The target is the bacterial small ribosomal subunit protein uS10.

Target sequence (residues carry no prefix): MEERIRIKLRSYDHKALDESVKKIIEAVKRTGGVVKGPIPLPTRRRVWVVIRSPHKFDQSKEHFEIREHKRLIDIVRYTPQTIEALMGVQLPAGVDVEIKTQ

Starting antibody Fv (heavy chain H: and light chain L:, each numbered sequentially): VH: EVQLVQSGAEVKKPGASVKVSCKASGYNFTRRIVHWVRQAPGQGLEWIGGILAGLDIKFYRRKFQGRVTMTADTSTSTVYMELSSLRSEDTAVYYCARWPSNKIGAFAYWGQGTLVTVSS VL: DVQVTQSPSSLSASVGDRVTITCRSSQSLLYYDGTNYLSWYLHKPGKAPQLLIYEASNRASGVPDRFSGSGSGTDFTLTISSLQPEDFATYYCQQLKGKTITFGQGTKVEIK

A model of the two together, with the target as the first chain:
């Protein structure tokens, strides 16, 4: 059974994330590889509340959130060219990538 | 300068195993595949397989599947090719080789070769 | 596996002769990017193979102009326009298609 390559990308900047996914998919397809995905994974939300006034009588509150976007790409067919092309892909700052074989 | 330096000649009996090393320098070892090619006496060149050390991804020719194991040691920039259940027809010169990123599929860099002799 | 077959298996020639060696692949070697991943090598006993041509038609660094490659898809040719004394050797074509790498059986070029 042939091993597959799983690529998990994460970023708080969804535009940079989607551009990075596109670069990876293009590199794989250009070298004759086959991908499954991209599969969006659940967005991780972090929410906190800032009280606008320290006084007890002011109930105004603001909610802040940040969202960590995630994408999953499986490479189900690949060649030596595919692998070396992947190793050469340059991704912008703020995009975290994890590559595993399975 | 890219260099591939291989271990010395080996003499083995049928049924044994041999492990040939290839020490790489002059490039980013983890980002390029090292391939193995052999030539038996009176025969042509034969590709055995290759390994990408950085992700431990291996490509074996089907003929050698089950008998060949390739490993890498990133701390010494060394690739190993182990061939088990040796037969007399495995007598050959074994080369490690790689291609540059701008000449994919074209082996521009070769080790000096390692003679493996299998005799009873 | 993709197979590559060379013709002829051997030939005799004199210095100055034009030599042509063909390589036929069982499947097209033309990739999605328009590249044919077909290489040619020169091999002498006791030495590692030397890359001559990559991507069907490009000369490798340091390779003389007398060597040229042509062809696309399944049929490829190595031409030596004027054979020199150092060109007597065995020549191999080699393909990369999918996950496999295959060499032709070789063409021995001998002095007449």
């Amino acid at each position: 059974m042939e091993e597959r390559i799983r690529i998990k990308l994460r970023s708080y900047d969804h535009k940079a994330l989607d551009e990075s996914v596109k670069k990876i998919i293009e590199a794989v397809k250009r070298t004759g590889g086959v991908v499954k995905g991209p599969i969006p994974l659940p967005t991780r939300r972090r929410v906190w509340v800032v009280i606008r006034s320290p006084h007890k009588f002011d109930q105004s509150k603001e909610h802040f959130e940040i969202r960590e976007h995630k994408r999953l790409i499986d490479i189900v067919r690949y060649t030596p060219q595919t692998i070396e092309a992947l190793m050469g892909v340059q991704l912008p700052a703020g995009v975290d990538v994890e590559i595993k074989t399975q | 300068e890219v260099q591939l330096v291989q271990s010395g000649a080996e003499v083995k009996k049928p049924g044994a195993s041999v492990k040939v090393s290839c020490k790489a320098s002059g490039y980013n070892f983890t980002r390029r595949i090292v391939h193995w090619v052999r030539q038996a006496p009176g025969q042509g060149l034969e590709w055995i397989g290759g390994i990408l050390a950085g992700l431990d991804i291996k490509f074996y020719r089907r003929k050698f599947q089950g008998r060949v194991t390739m490993t890498a040691d990133t701390s010494t920039s060394t690739v190993y090719m182990e061939l088990s259940s040796l037969r007399s027809e495995d007598t050959a010169v074994y080369y490690c080789a790689r291609w540059p990123s701008n000449k994919i599929g074209a082996f521009a860099y070769w080790g000096q070769g390692t003679l493996v002799t299998v005799s009873s | 596996d993709v197979q590559v077959t060379q013709s002829p298996s051997s030939l005799s020639a004199s210095v100055g002769d034009r030599v042509t060696i063909t390589c036929r692949s069982s499947q097209s070697l033309l990739y999605y990017d328009g590249t044919n991943y077909l290489s040619w090598y020169l091999h002498k006993p006791g030495k590692a193979p030397q890359l001559l041509i990559y991507e069907a038609s490009n000369r490798a660094s340091g390779v003389p102009d007398r060597f040229s490659g042509s062809g696309s898809g399944t049929d490829f040719t190595l031409t030596i326009s004027s054979l020199q004394p150092e060109d007597f050797a065995t020549y191999y074509c080699q393909q990369l298609k999918g996950k496999t790498i295959t060499f032709g059986q070789g063409t021995k070029v001998e002095i007449k």

All structures here are computer models, and their binding effects are predicted rather than measured.

## Histidine at H:32

Is H:R32H likely to reinforce the interaction with the target? No, it likely leaves it as is. Arginine in this CDR-H1 position only grazes the target's E84, and histidine does the same. Elsewhere, H:L55 loses its packing against M87 at no evident cost. The starting design remains the incumbent, the best design so far.

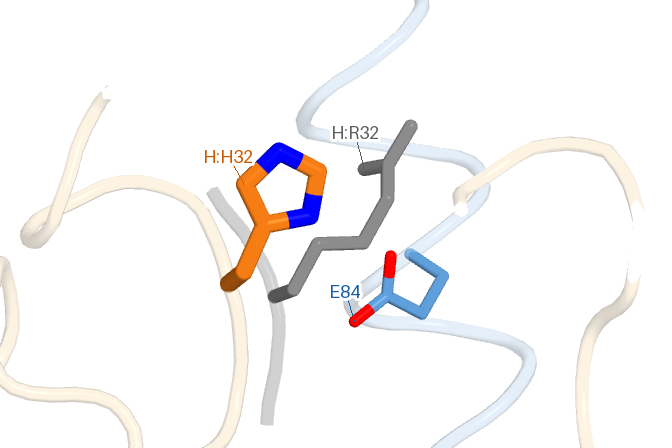
H:R32H beside E84, with the old side chain in gray, the new one in orange and the target in blue. In every panel, a dashed line is a polar contact in that particular model; the text counts only contacts that most of the models share.

## Tryptophan at L:32

Would the L:Y32W variant be preferred over the incumbent? No, neither is predicted to bind better. The CDR-L1 tyrosine skims K29, R30 and G32, whereas the larger tryptophan rests against R30 and hydrogen-bonds to its backbone. Next door, however, L:Y31 loses its hydrogen bond to the T31 backbone, so gain and loss may cancel. The replacement is set aside.

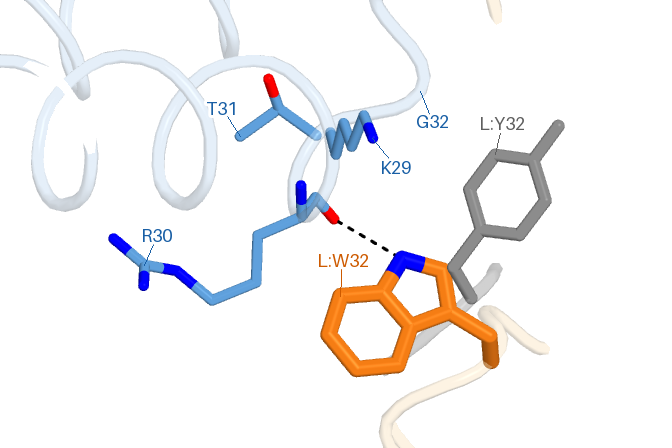
L:Y32W with target residues K29, R30, T31 and G32.

## Glutamine at L:37

Suppose L:Y37Q is introduced. What happens to binding? It likely improves. This CDR-L1 tyrosine makes only glancing contact with Q81, and glutamine has no consistent target partner, so the contacts don't explain the gain. Removing a bulky ring may leave more room around Q81. This variant becomes the incumbent.

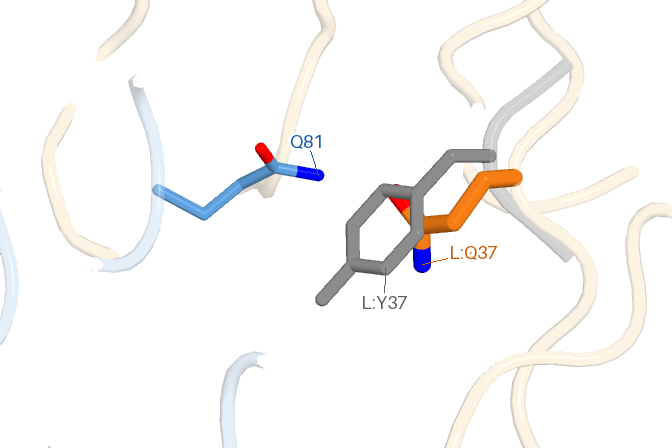
L:Y37Q near the target's Q81.

## Serine at L:96

Is L:L96S likely to strengthen the interaction? Yes, the prediction is a stronger one. Leucine in CDR-L3 lies against Q81, a helix residue whose amide it cannot satisfy with a hydrocarbon side chain. Serine hydrogen-bonds to Q81 through both its hydroxyl and its backbone, which plausibly suits this polar spot better.

The effects spread. L:Q37 now hydrogen-bonds to Q81 too, and H:R32 forms a salt bridge with E84, while the hydrogen bonds from H:W99 to E84 and from L:Y31 to the T31 backbone disappear. The incumbent now carries L:Y37Q/L:L96S.

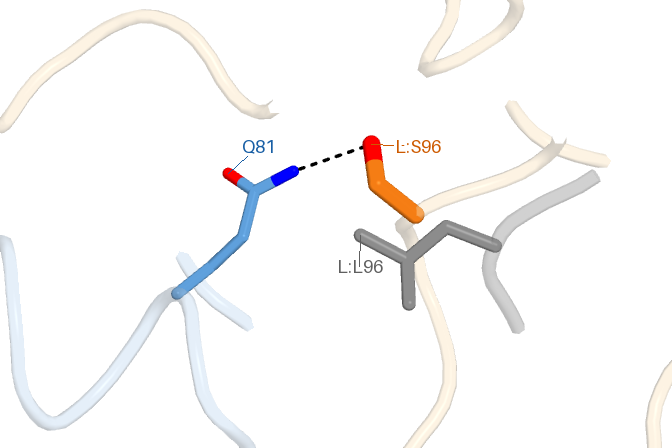
L:L96S beside the target's Q81.

## Leucine at H:58

Would H:K58L engage the target better than the incumbent? No, the two are expected to bind about equally. Neither lysine nor leucine keeps in contact with the target from this CDR-H2 position. Neighbouring H:I57 picks up packing against Y78, without a clear benefit, and lysine stays.

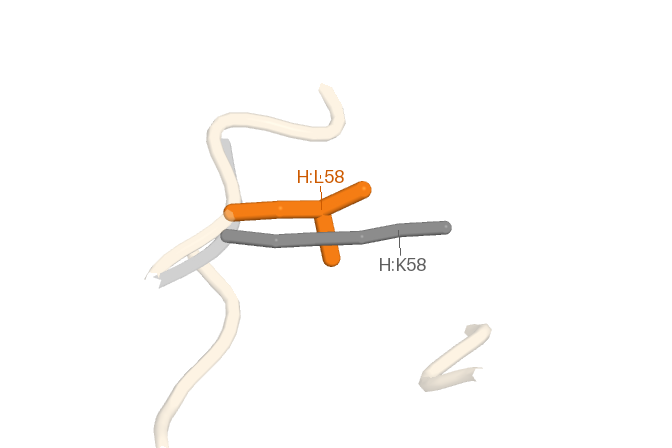
H:K58L, with no target residue close enough to draw.

## Serine at L:97

What would L:K97S do to binding? Probably very little. The long, charged lysine and the short, neutral serine both just brush T79 and Q81, suggesting that little depends on this CDR-L3 side chain. L:Y31 recovers its hydrogen bond to the T31 backbone, but the incumbent stands.

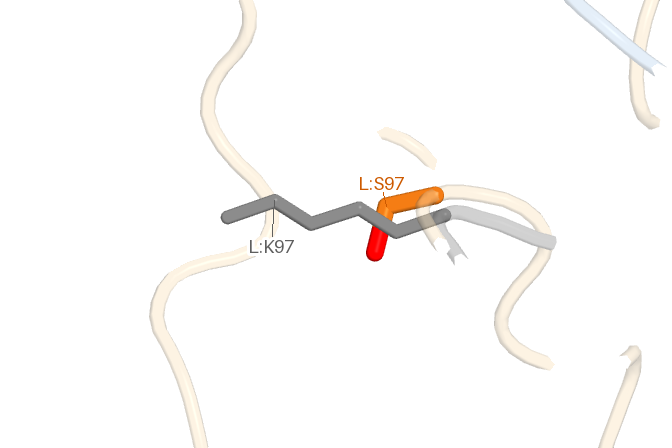
L:K97S, with no target residue within drawing range.

## Serine at L:32

Is the interaction likely to be reinforced by L:Y32S? Yes, it likely is. In the incumbent, this tyrosine has settled against R30, and serine gives up most of that contact. Lost packing does not itself explain an improvement. Since tryptophan brought no gain earlier, one reading is that a ring adds little here and a small polar group is easier to accommodate. The incumbent becomes L:Y32S/L:Y37Q/L:L96S.

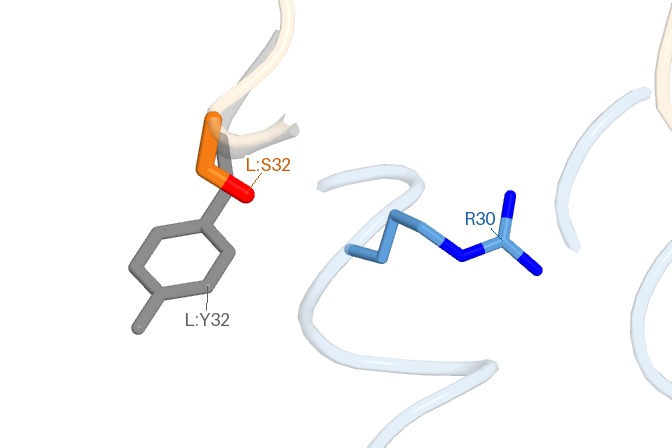
L:Y32S next to the target's R30.

## Aspartate at H:32

Would the H:R32D variant be preferred for engaging the target? No, the incumbent is predicted to bind better. Arginine's salt bridge with E84 gives way to two negative charges close together. H:N102 also loses its hydrogen bonds to E84, and H:I57 its packing against I5. New contacts from H:I104 to Q81 and E84, and from L:Y31 to Q81, do not compensate.

Repulsion is a likely cause, consistent with the largely uncharged histidine being tolerated before the salt bridge formed. Arginine stays.

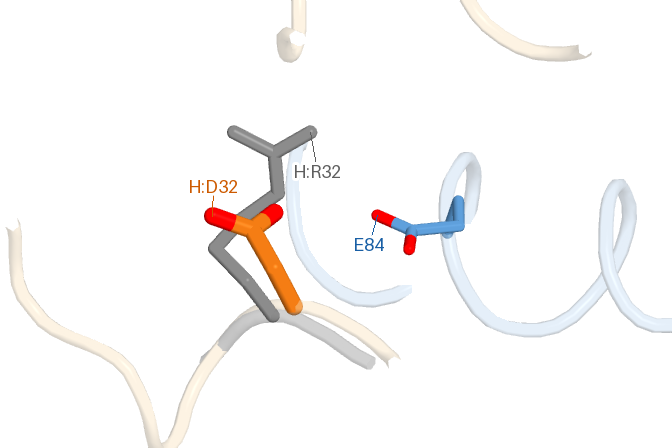
H:R32D beside the target's E84.

## Tryptophan at H:52

Suppose the binder carries H:L52W. How does binding respond? It probably changes little. Leucine in CDR-H2 already covers the hydrophobic pair I83 and M87, and tryptophan covers the same pair. H:L55 gains packing against K100 and T101, but E84 loses its packing with H:I33 and its hydrogen bonds with H:N102. The extra bulk seems to trade one set of contacts for another, and leucine is kept.

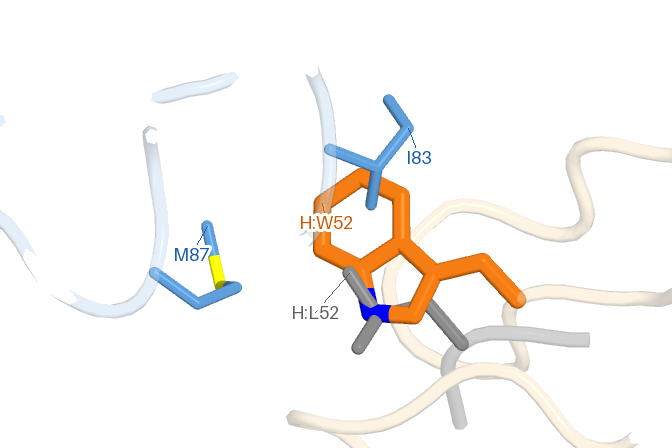
H:L52W with target residues I83 and M87.

## Tyrosine at H:99

Is H:W99Y likely to tighten the interaction? No, it likely stays much the same. The CDR-H3 tryptophan spans P80, Q81 and E84, while the smaller tyrosine reaches only the last two. Other residues may make up the difference: H:H35 now meets P80, and both L:Y31 and the H:G105 backbone hydrogen-bond to Q81. The incumbent keeps its tryptophan.

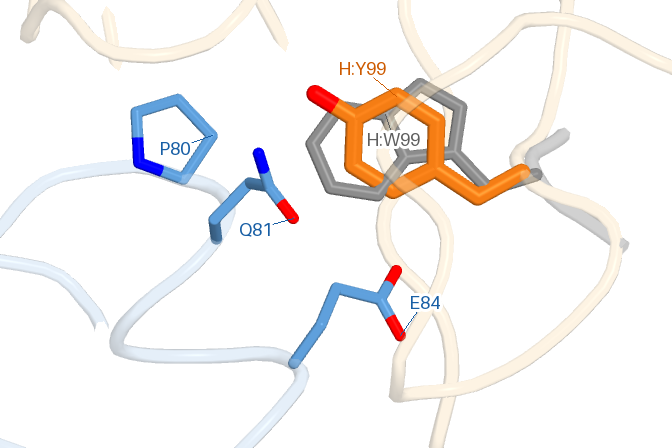
H:W99Y with target residues P80, Q81 and E84.

## Phenylalanine at L:31

Would L:Y31F be favoured over the incumbent? No, predicted binding is about level. Phenylalanine is tyrosine without the hydroxyl, and either ring sits against T31 and Q81. The tyrosine makes no hydrogen bond to the target in this incumbent, so there is presumably little to lose. The replacement is not carried forward.

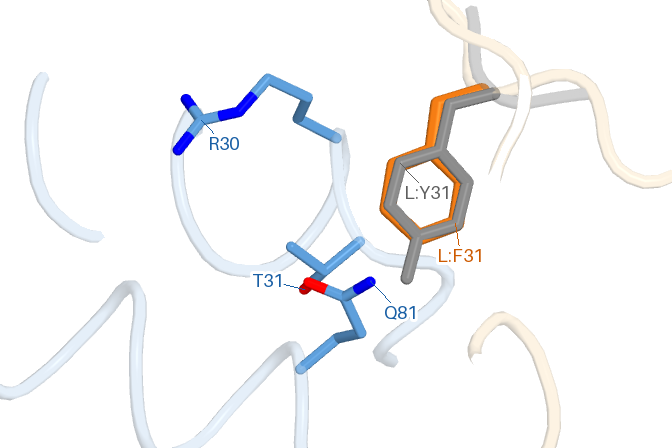
L:Y31F among target residues R30, T31 and Q81.

## Proline at H:102

What happens to binding if H:N102P is introduced? It probably weakens. The CDR-H3 asparagine hydrogen-bonds to both the side chain and the backbone of E84, and nestles against E84 and G88. Proline, which cannot donate a hydrogen bond, retains only the E84 packing. H:L52W shed the same bonds without a net penalty, so the lost G88 contact or proline's constraint on the loop may also matter. Asparagine stays.

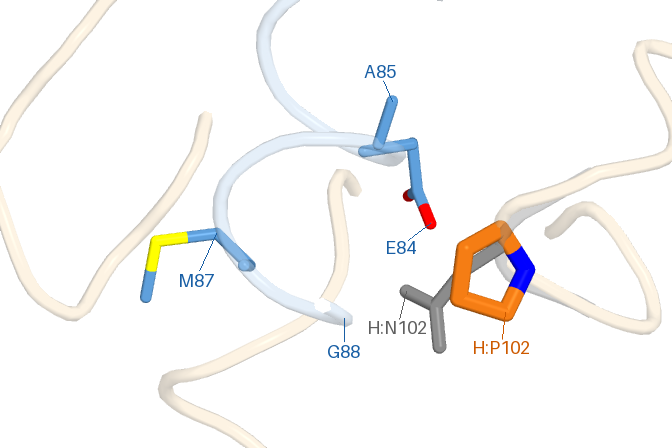
H:N102P with target residues E84, A85, M87 and G88.

## Leucine at L:31

Is L:Y31L likely to reinforce binding? No, it likely makes little difference. Leucine preserves tyrosine's contact with T31 but lets go of Q81, which gains packing from L:Q37 instead. An aromatic ring appears dispensable here, and the incumbent is unchanged.

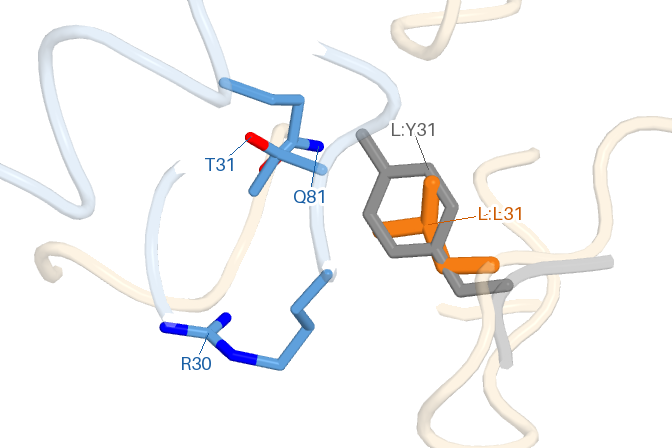
L:Y31L near target residues R30, T31 and Q81.

## Histidine at L:98

Would the L:G98H variant have an edge over the incumbent? No, neither is expected to bind better. Glycine in CDR-L3 lies at the fringe of T79 and P80, and adding a whole imidazole ring leaves those contacts just as faint. Glycine is retained.

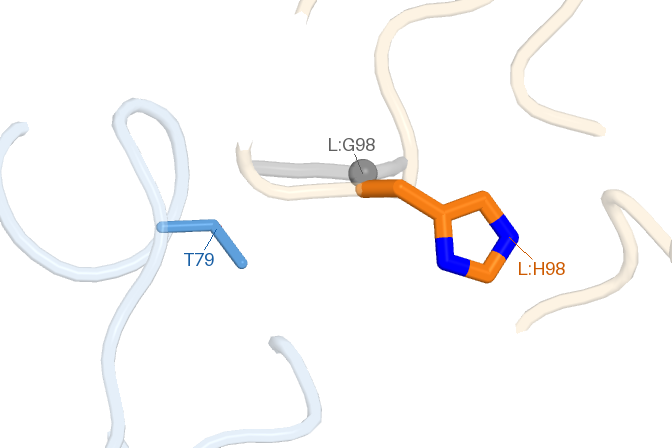
L:G98H near the target's T79.

## Histidine at H:102

Suppose H:N102H goes into the binder. What becomes of binding? It probably holds about steady. Histidine reproduces asparagine's hydrogen bonds to the E84 side chain and backbone, keeps the packing against E84 and G88, and also reaches M87. Set beside proline, this suggests that the position suits a polar hydrogen-bond donor. The added contact brings no clear gain, so asparagine remains.

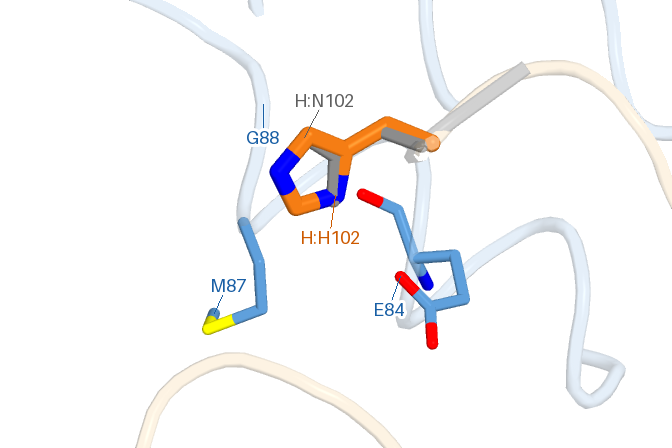
H:N102H with target residues E84, M87 and G88.

## Tryptophan at H:31

Is the interaction likely to grow stronger with H:R31W? No, it is likely left as it is. The CDR-H1 arginine leans on M87 and hydrogen-bonds to its backbone. Tryptophan keeps the packing and drops the bond, perhaps compensating with a broad ring that suits methionine. Arginine stays.

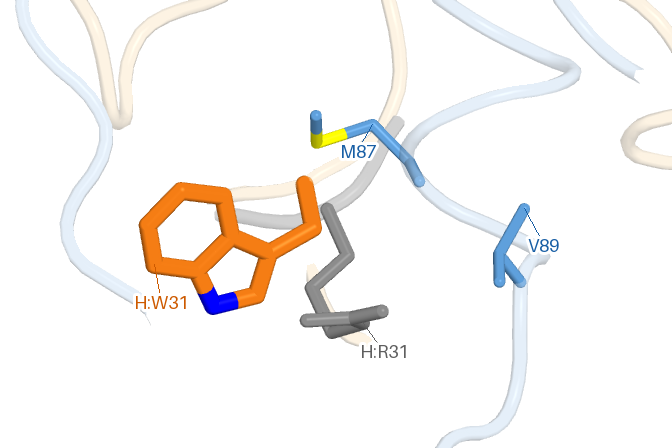
H:R31W beside target residues M87 and V89.

## Glutamine at L:31

Would L:Y31Q be preferred over the incumbent? No, their modelled binding is similar. Glutamine exchanges tyrosine's packing against T31 and Q81 for a hydrogen bond to Q81. With phenylalanine and leucine also tolerated, this position appears to accept either nonpolar or polar contact. Tyrosine is kept.

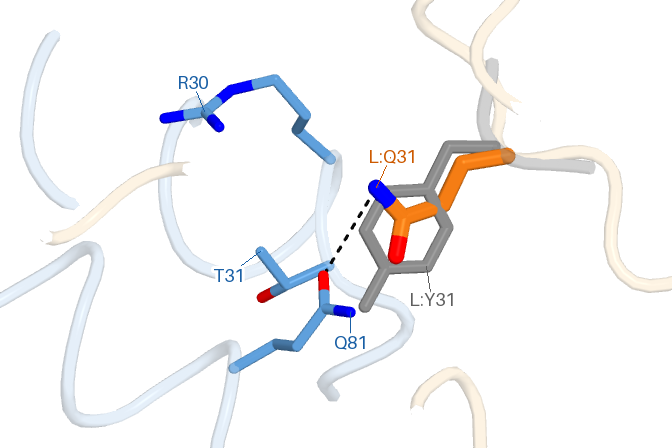
L:Y31Q with target residues R30, T31 and Q81.

## What this target wants

The best variant overall is L:Y32S/L:Y37Q/L:L96S. It is predicted to bind far better than the starting design, and its interface is modelled with confidence.

Final sequence: VH: EVQLVQSGAEVKKPGASVKVSCKASGYNFTRRIVHWVRQAPGQGLEWIGGILAGLDIKFYRRKFQGRVTMTADTSTSTVYMELSSLRSEDTAVYYCARWPSNKIGAFAYWGQGTLVTVSS VL: DVQVTQSPSSLSASVGDRVTITCRSSQSLLYSDGTNQLSWYLHKPGKAPQLLIYEASNRASGVPDRFSGSGSGTDFTLTISSLQPEDFATYYCQQSKGKTITFGQGTKVEIK

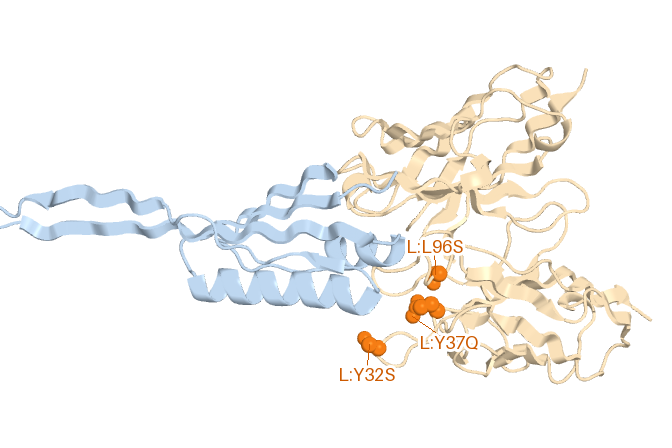
The final complex, with the target in pale blue, the binder in pale orange and the side chains that differ from the start as orange spheres.

The predictions favour a binder that matches the mixed chemistry of the target helix running from P80 to G88. Its hydrophobic residues, P80, I83 and M87, are covered by the nonpolar H:I33, H:L52, H:I57 and H:F59, with H:R31 also resting on M87. An aromatic at H:99, tryptophan or tyrosine, lies across Q81 and E84.

The helix's polar residues do best with polar partners. For Q81, these are serine at L:96 and glutamine at L:37. For E84, they are arginine at H:32 and a hydrogen-bond donor, asparagine or histidine, at H:102. Away from this helix, near R30, a small serine is favoured at L:32, while L:31 is permissive.

The predictions argue against a negative charge at H:32, beside E84, and against proline at H:102. They show no reward for extra bulk at H:31, H:52, L:32 or L:98.